A minibinder against a BrnT family toxin

The site on this bacterial BrnT family toxin posed a mixed chemical problem. An exposed strand edge offered backbone hydrogen bonds, aromatic and aliphatic side chains flanked it, and acidic residues lay close by, so an 86-residue minibinder had to cover nonpolar surface without stranding polar groups. The structures here were modeled, and every effect on binding is a prediction drawn from them rather than a measurement.

The target sequence was: MKEIIFEWDENKNQLNKVKHRIDFEEAKTVFYDDDAILFDDPDHSLEEERFLILGITEHDKLCIVSHCYRGEDNIIRIISARKATKNETKTYIRFAGGGRL

The starting binder, which served as the first working design, was: MKIKSLTIEIEVNGKTYTANLEKFGDNVYKVKAKGSDGSSIQFYIYYEDGRLLIPIKDKRGHLPVYVEVLREEKRALREFFKSLRQ

This is the structural model for those sequences.
Amino acid sequence: MKEIIFEWDENKNQLNKVKHRIDFEEAKTVFYDDDAILFDDPDHSLEEERFLILGITEHDKLCIVSHCYRGEDNIIRIISARKATKNETKTYIRFAGGGRL
Amino acid sequence: MKIKSLTIEIEVNGKTYTANLEKFGDNVYKVKAKGSDGSSIQFYIYYEDGRLLIPIKDKRGHLPVYVEVLREEKRALREFFKSLRQ
Repeated sequence: MKEIIFEWDENKNQLNKVKHRIDFEEAKTVFYDDDAILFDDPDHSLEEERFLILGITEHDKLCIVSHCYRGEDNIIRIISARKATKNETKTYIRFAGGGRL
Repeated sequence: MKIKSLTIEIEVNGKTYTANLEKFGDNVYKVKAKGSDGSSIQFYIYYEDGRLLIPIKDKRGHLPVYVEVLREEKRALREFFKSLRQ
């Protein structure tokens, strides 16, 4: 398995920290949540596809993290992070119990 | 147009996967991916609130495979789910 590398724009990190009280160092820990959920992002970014991941950080915050993949999909660029909405929380809980079909 | 199943070829970390995507439920596709190295990966793609989602718990460490399937087929999958809702 290739090692995953995280990167981000530090200015965006600081803006995200002010706006959402979540920095990207914490946001990256969502990728280690075994119950996380990957979403596509239907927004209009045509040059670089973006994805969303919903999961719990190391500080027990349920967050959604916008990101994209670079290299051979081993480089994860974090774009933004925020707390989950009520609906996103319900989605996370529904699948965390073993993934219902 | 109804899409019952799809077969695609993707490449992840130098390995070729043949992925079969098959309708499994009203808002669910089942994906079976077989790698050139003999590996086999199964996971589910759900359609919910206008988004395609994959619960990662099925296989930690297969994130690149999930991404490549979505990258290659998300338009087709979205069109299928939209046609069910109209």

The binder laid its fifth strand along the target's L38 and D40 and set its helix against the target's F51 and Y69. All substitutions were in the binder, and each mutant was compared with the working design of the moment.

The first mutant combined R51Q and R78Y. Binder R51 had rested against the target's F39 and P42, hydrogen bonded to the D40 backbone and paired with D41, while helical R78 paired with D40. Computed binding went down sharply, and the model could not place the binder reliably. Removing two positive charges beside an acidic loop was a plausible cause.

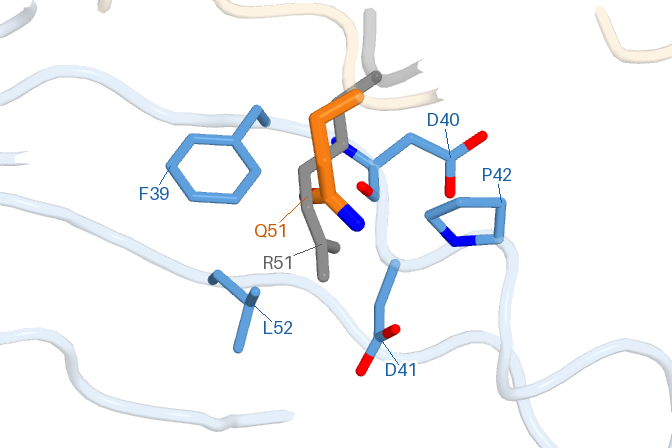
R51Q near target F39, D40, D41 and P42, with the old side chain gray, the new one orange and target residues blue. Only one of the repeated predictions is pictured each time, with dashes for its possible hydrogen bonds; the text goes by what most predictions agree on, which may be fewer bonds.

Next came N13Y, in a loop that grazed the target's K2 and E72, and L63K, at a helix position touching the target's L38. The predicted effect was strongly negative, with no dependable docking. Lysine may have been costly on a nonpolar surface, though the tyrosine could also have contributed.

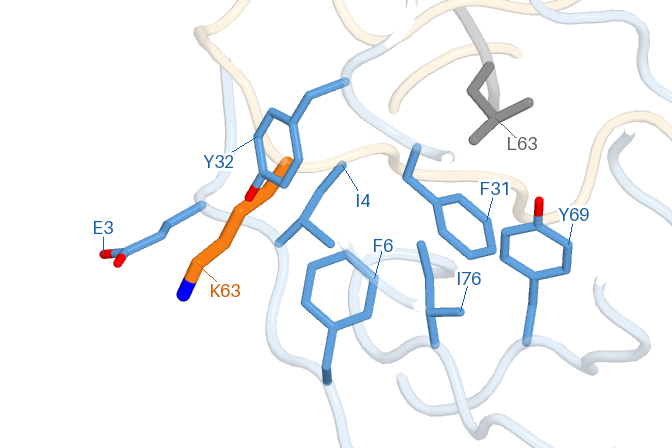
L63K overlaid on the earlier pose, near target I4, F31 and Y32.

P64K and L70F both changed the helix, where the proline brushed the target's D73 and the leucine leaned on its F51. Computed binding fell steeply and the binder's position became uncertain. A rigid ring may not have fitted the leucine's space, and losing proline could have altered the helix's first turn.

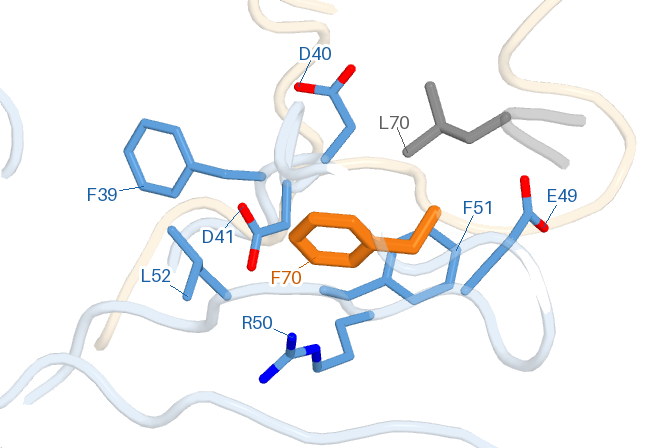
L70F overlaid on the earlier pose, near target F39, D40 and F51.

E48T replaced the salt-bridge partner of the target's R94, and P55R replaced a strand proline lying against its F95. The predicted effect was large and negative. T48 hardly reached R94, while R55 kept contact with F95 and hydrogen bonded to its backbone. Binder L52 lost its hydrogen bonds to the target's D40, suggesting that the strand pairing had loosened.

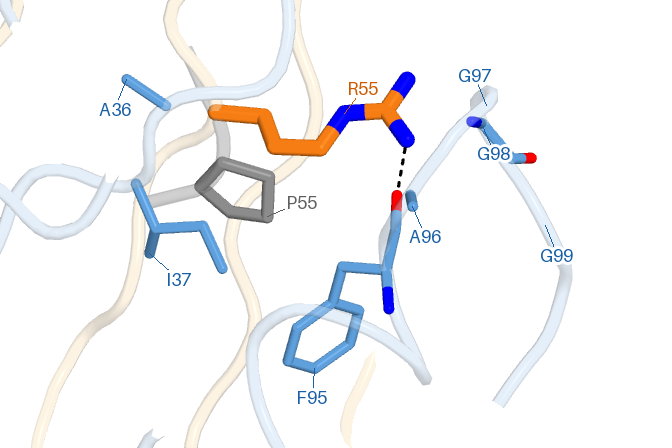
P55R near target A36, I37 and F95.

E48N changed the same partner of the target's R94, now alongside Y66S, at a helix tyrosine that only skimmed the target's L38. Computed binding went far down, leaving no trustworthy complex. So faint a contact explained little, but the tyrosine may have supported the binder's own fold.

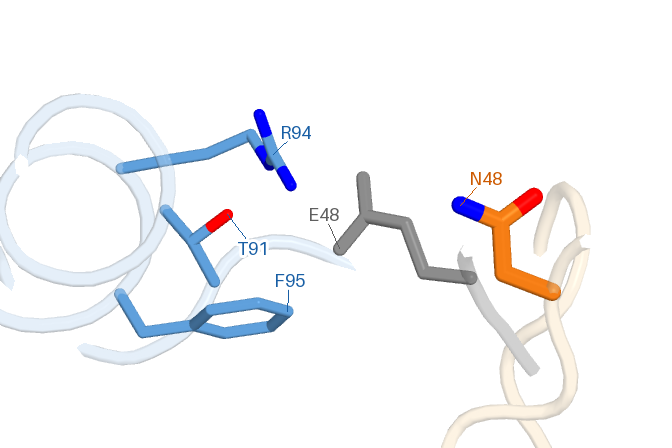
E48N overlaid on the earlier pose, near target T91, R94 and F95.

Y46D and R78M altered a strand tyrosine touching the target's F95 and the arginine paired with its D40. The predicted effect was heavily negative, and the binder found no clear placement. An aromatic contact and a charge pair had gone together, so their costs could not be separated.

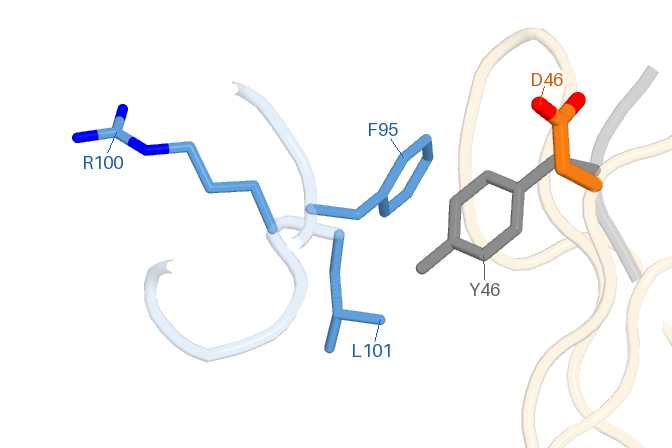
Y46D overlaid on the earlier pose, near target F95, R100 and L101.

I54V shortened a strand residue whose backbone bonded to the target's L38, and R60W replaced a helix arginine paired with its D34. Computed binding went down. V54 kept the backbone bond, and W60 lay against the target's F31, Y32 and A36. The new surface apparently did not repay the lost salt bridge or the smaller strand side chain.

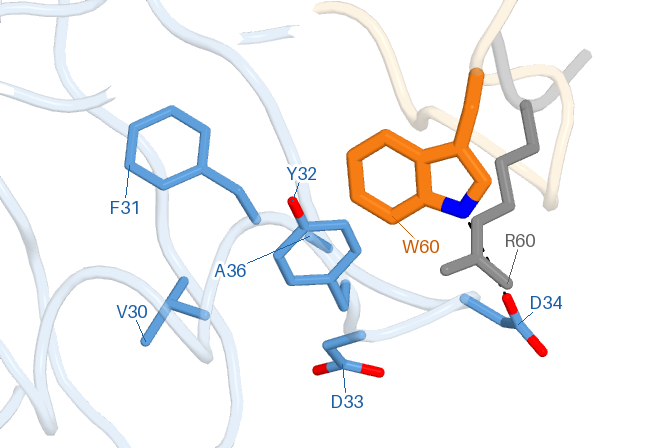
R60W near target F31, Y32, D34 and A36.

L52G came with R71Y. Binder L52 had touched and hydrogen bonded to the target's D40, and R71 had paired with its E49 and D73. The predicted effect was severely negative, without a credible docked structure. Glycine could have made the pairing strand too flexible, and tyrosine offered the acids no charge.

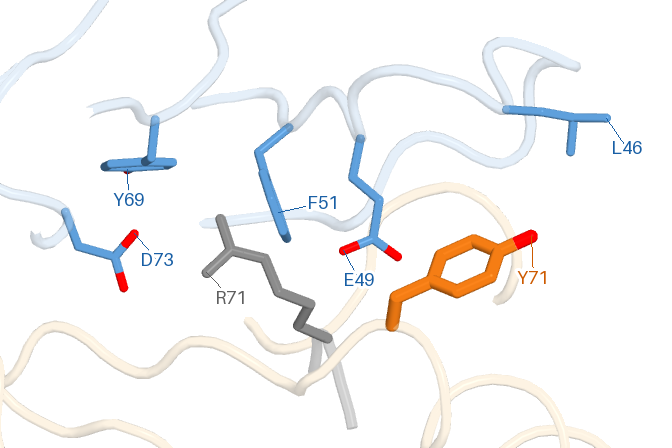
R71Y overlaid on the earlier pose, near target E49, F51 and D73.

L52Q and R71K revisited those partners of the target's D40, E49 and D73. Computed binding again dropped a long way, and the placement was unresolved. Since lysine preserved the charge, the cause may have been the loss of arginine's reach or of a nonpolar side chain at 52.

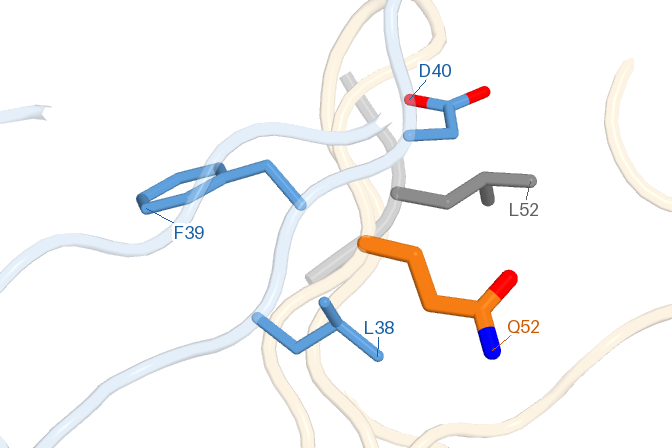
L52Q overlaid on the earlier pose, near target L38, F39 and D40.

E48H and Y66E changed the glutamate facing the target's R94 and the tyrosine at the fringe of its L38. The predicted effect was strongly negative, and no binding arrangement could be trusted. Both mutants lacking Y66 had fared this way, but both had also lost E48.

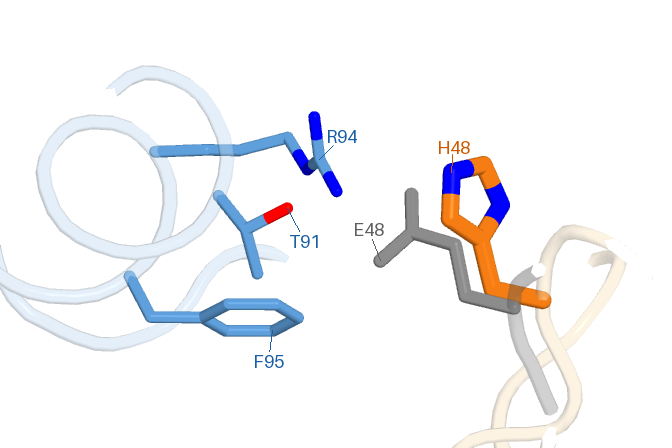
E48H overlaid on the earlier pose, near target T91, R94 and F95.

G61E and V67Y changed a helix glycine just within reach of the target's M1 and a valine touching its F51 and Y69. Computed binding went up, and this mutant became the working design. E61 settled against M1, while Y67 spread across the target's L38, F51, H67, Y69 and I76 and hydrogen bonded to H67. The ring probably filled a hollow that valine had left partly empty, although E61 and a lost repulsion between binder E68 and target D73 may have helped.

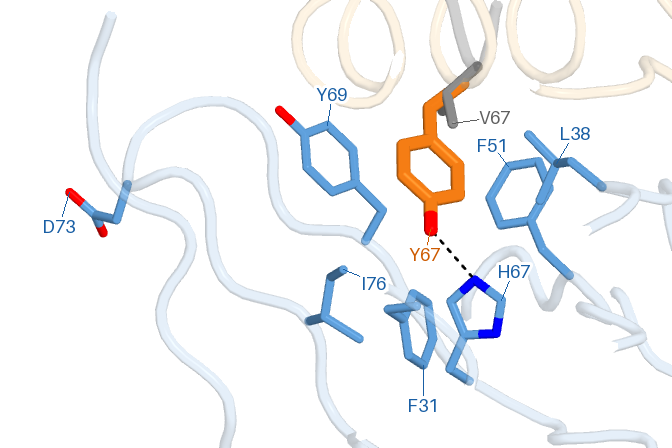
V67Y among target L38, F51, H67, Y69 and I76.

Y44F, at a strand position grazing the target's L101, was combined with E48H, opposite its R94. The predicted effect was about neutral, and the working design stayed. F44 made no lasting contact, but H48 lay against the target's T91, R94 and F95 and hydrogen bonded to T91. The salt bridge thus seemed replaceable, which cast suspicion on Y66E in the earlier histidine mutant, though the background had changed.

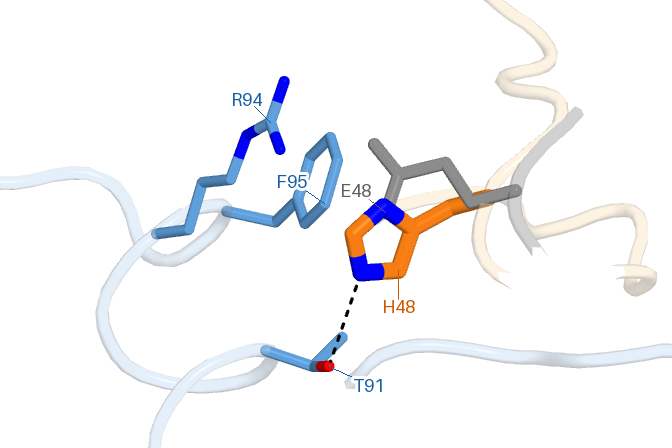
E48H near target T91, R94 and F95.

D58V replaced a loop aspartate that touched the target's D34 and bonded to it through the backbone, while E61D shortened the glutamate on the target's M1. Computed binding went down markedly. Neither new residue held on to the target. Branched valine may have resisted the loop's required shape, and aspartate was probably too short to reach M1.

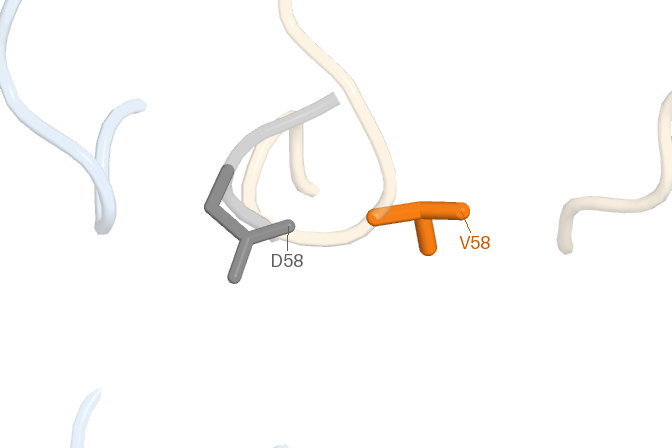
D58V, with the old binder overlaid on the new pose and no target residue close enough to draw.

D58G changed that same partner of the target's D34, together with L70I, where leucine now touched the target's L38 and F51. The predicted effect was positive, and both were carried forward. G58 retained the backbone bond and I70 kept the same neighbors. Glycine may have eased the turn, as valine could not, while removing an acid beside an acid. Isoleucine might also have fitted more snugly.

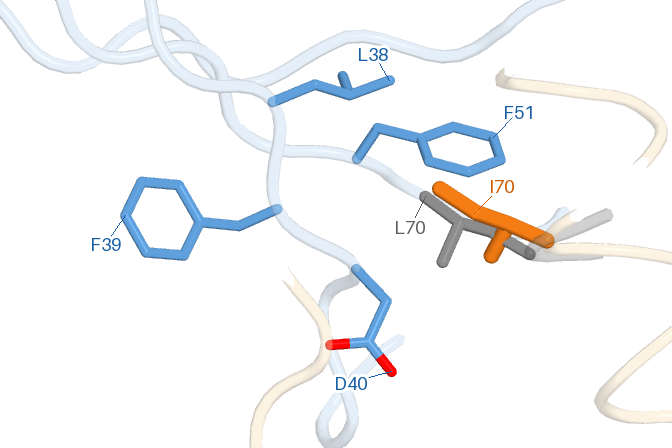
L70I near target L38, F39 and F51.

Y46D, at the tyrosine on the target's F95, was then paired with K74R, at a helix lysine bridging its D40 and E49. Computed binding went down. D46 still touched F95 and paired with the target's R100, while R74 kept D40 and hydrogen bonded to the target's S45 but gave up E49. The new polar contacts seemingly did not make up for the ring or the lysine's bridging position.

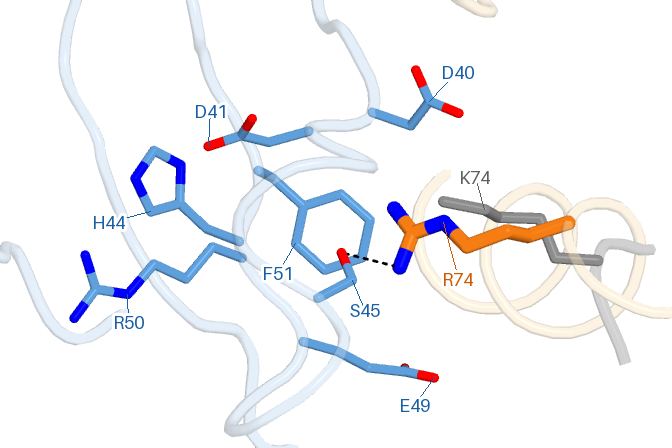
K74R near target D40, S45 and E49.

N13Q lengthened a loop residue loosely neighboring the target's M1, K2, G71 and N74, and L52I changed the strand residue on its D40. Computed binding was essentially unchanged, and neither was kept. Q13 stayed peripheral, and I52 preserved the contacts with D40. Set beside glycine and glutamine, this suggested that position 52 wanted a sizable aliphatic side chain.

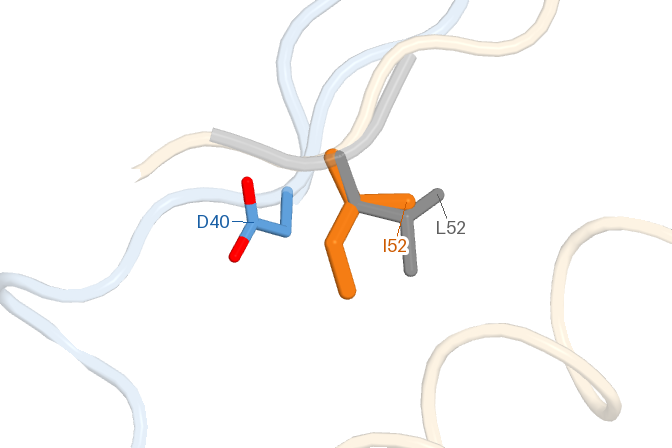
L52I beside target D40.

I56L changed a loop residue that touched and backbone bonded to the target's A36, and V65I changed a helix residue with no persistent target contact. The predicted effect was positive, giving a new working design. L56 kept the same contacts, I65 still made none, and binder R51 gained a salt bridge to the target's D43. Local contacts did not explain the gain, which may have reflected packing within the binder.

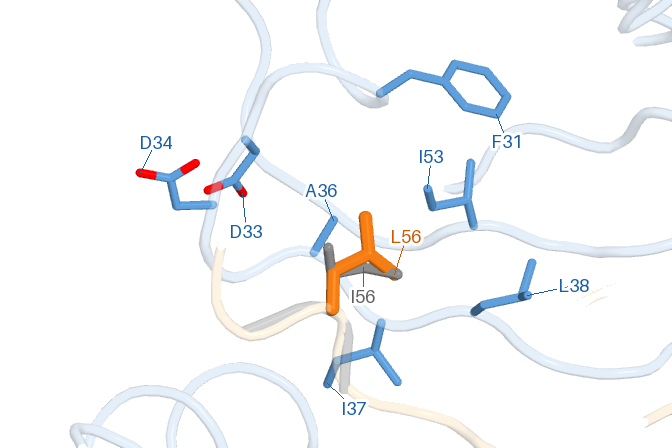
I56L near target A36, I37 and L38.

R60G removed an arginine now resting on the target's Y32, and E68Y replaced a helix glutamate skimming its Y69 and G71. Computed binding went down, so the working design stood. G60 lost contact, while Y68 lay against Y69 and G71. Binder R51, R71 and K74 lost salt bridges to the target's D43, E49 and D40, respectively, though R78 gained one to D40. The binder had perhaps shifted slightly, and glycine may have weakened its helix.

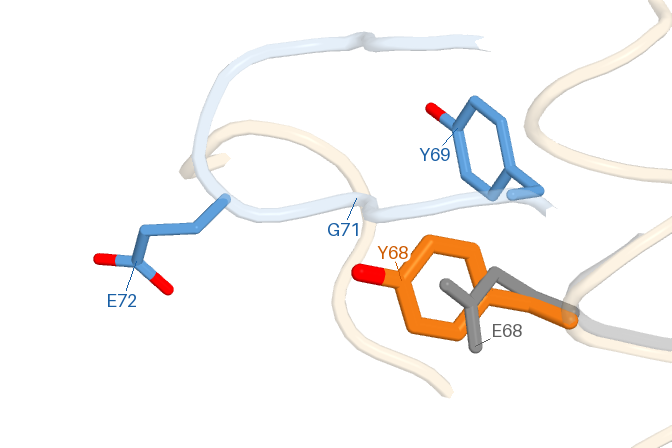
E68Y near target Y69, G71 and E72.

The best design carried I56L, D58G, G61E, V65I, V67Y and L70I. Its computed binding was far above that of the start, with a confidently modeled interface. Its sequence was: MKIKSLTIEIEVNGKTYTANLEKFGDNVYKVKAKGSDGSSIQFYIYYEDGRLLIPLKGKREHLPIYYEVIREEKRALREFFKSLRQ

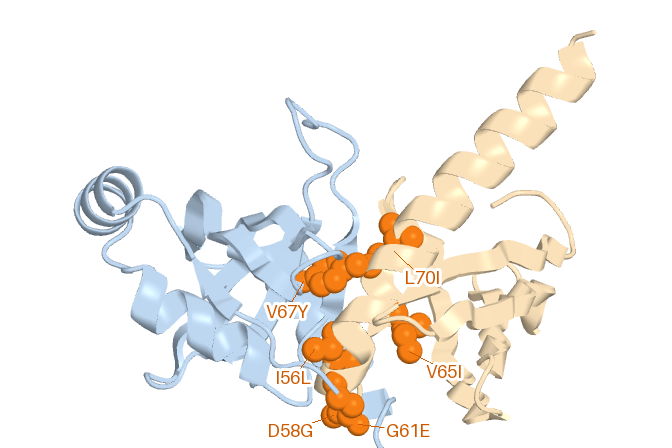
The final complex, with the target pale blue, the binder pale orange and side chains that differ from the start as orange spheres.

Because substitutions came in pairs, the preferences at single positions remained inferences. The predictions favored an unbroken backbone pairing from binder residues 52 to 58 along the target's D40, L38, A36 and D34, with leucine or isoleucine at 52 and glycine at 58. On one side, binder Y46, L53 and P55 covered the target's F95, with glutamate or histidine at 48 facing its R94. On the other, the hollow around the target's L38, F51 and H67 suited tyrosine at 67 and an aliphatic residue at 70. Binder R51, R71 and K74 supplied positive charge for the target's acids from D40 to E49.

The predictions disfavored mutants that removed those charges or R60, put charge at 46, 55 or 63, placed valine at 58 or phenylalanine at 70, or replaced Y66 with a small or acidic residue. New contacts were generally a poor trade when the modeled strand pairing or existing salt bridges gave way.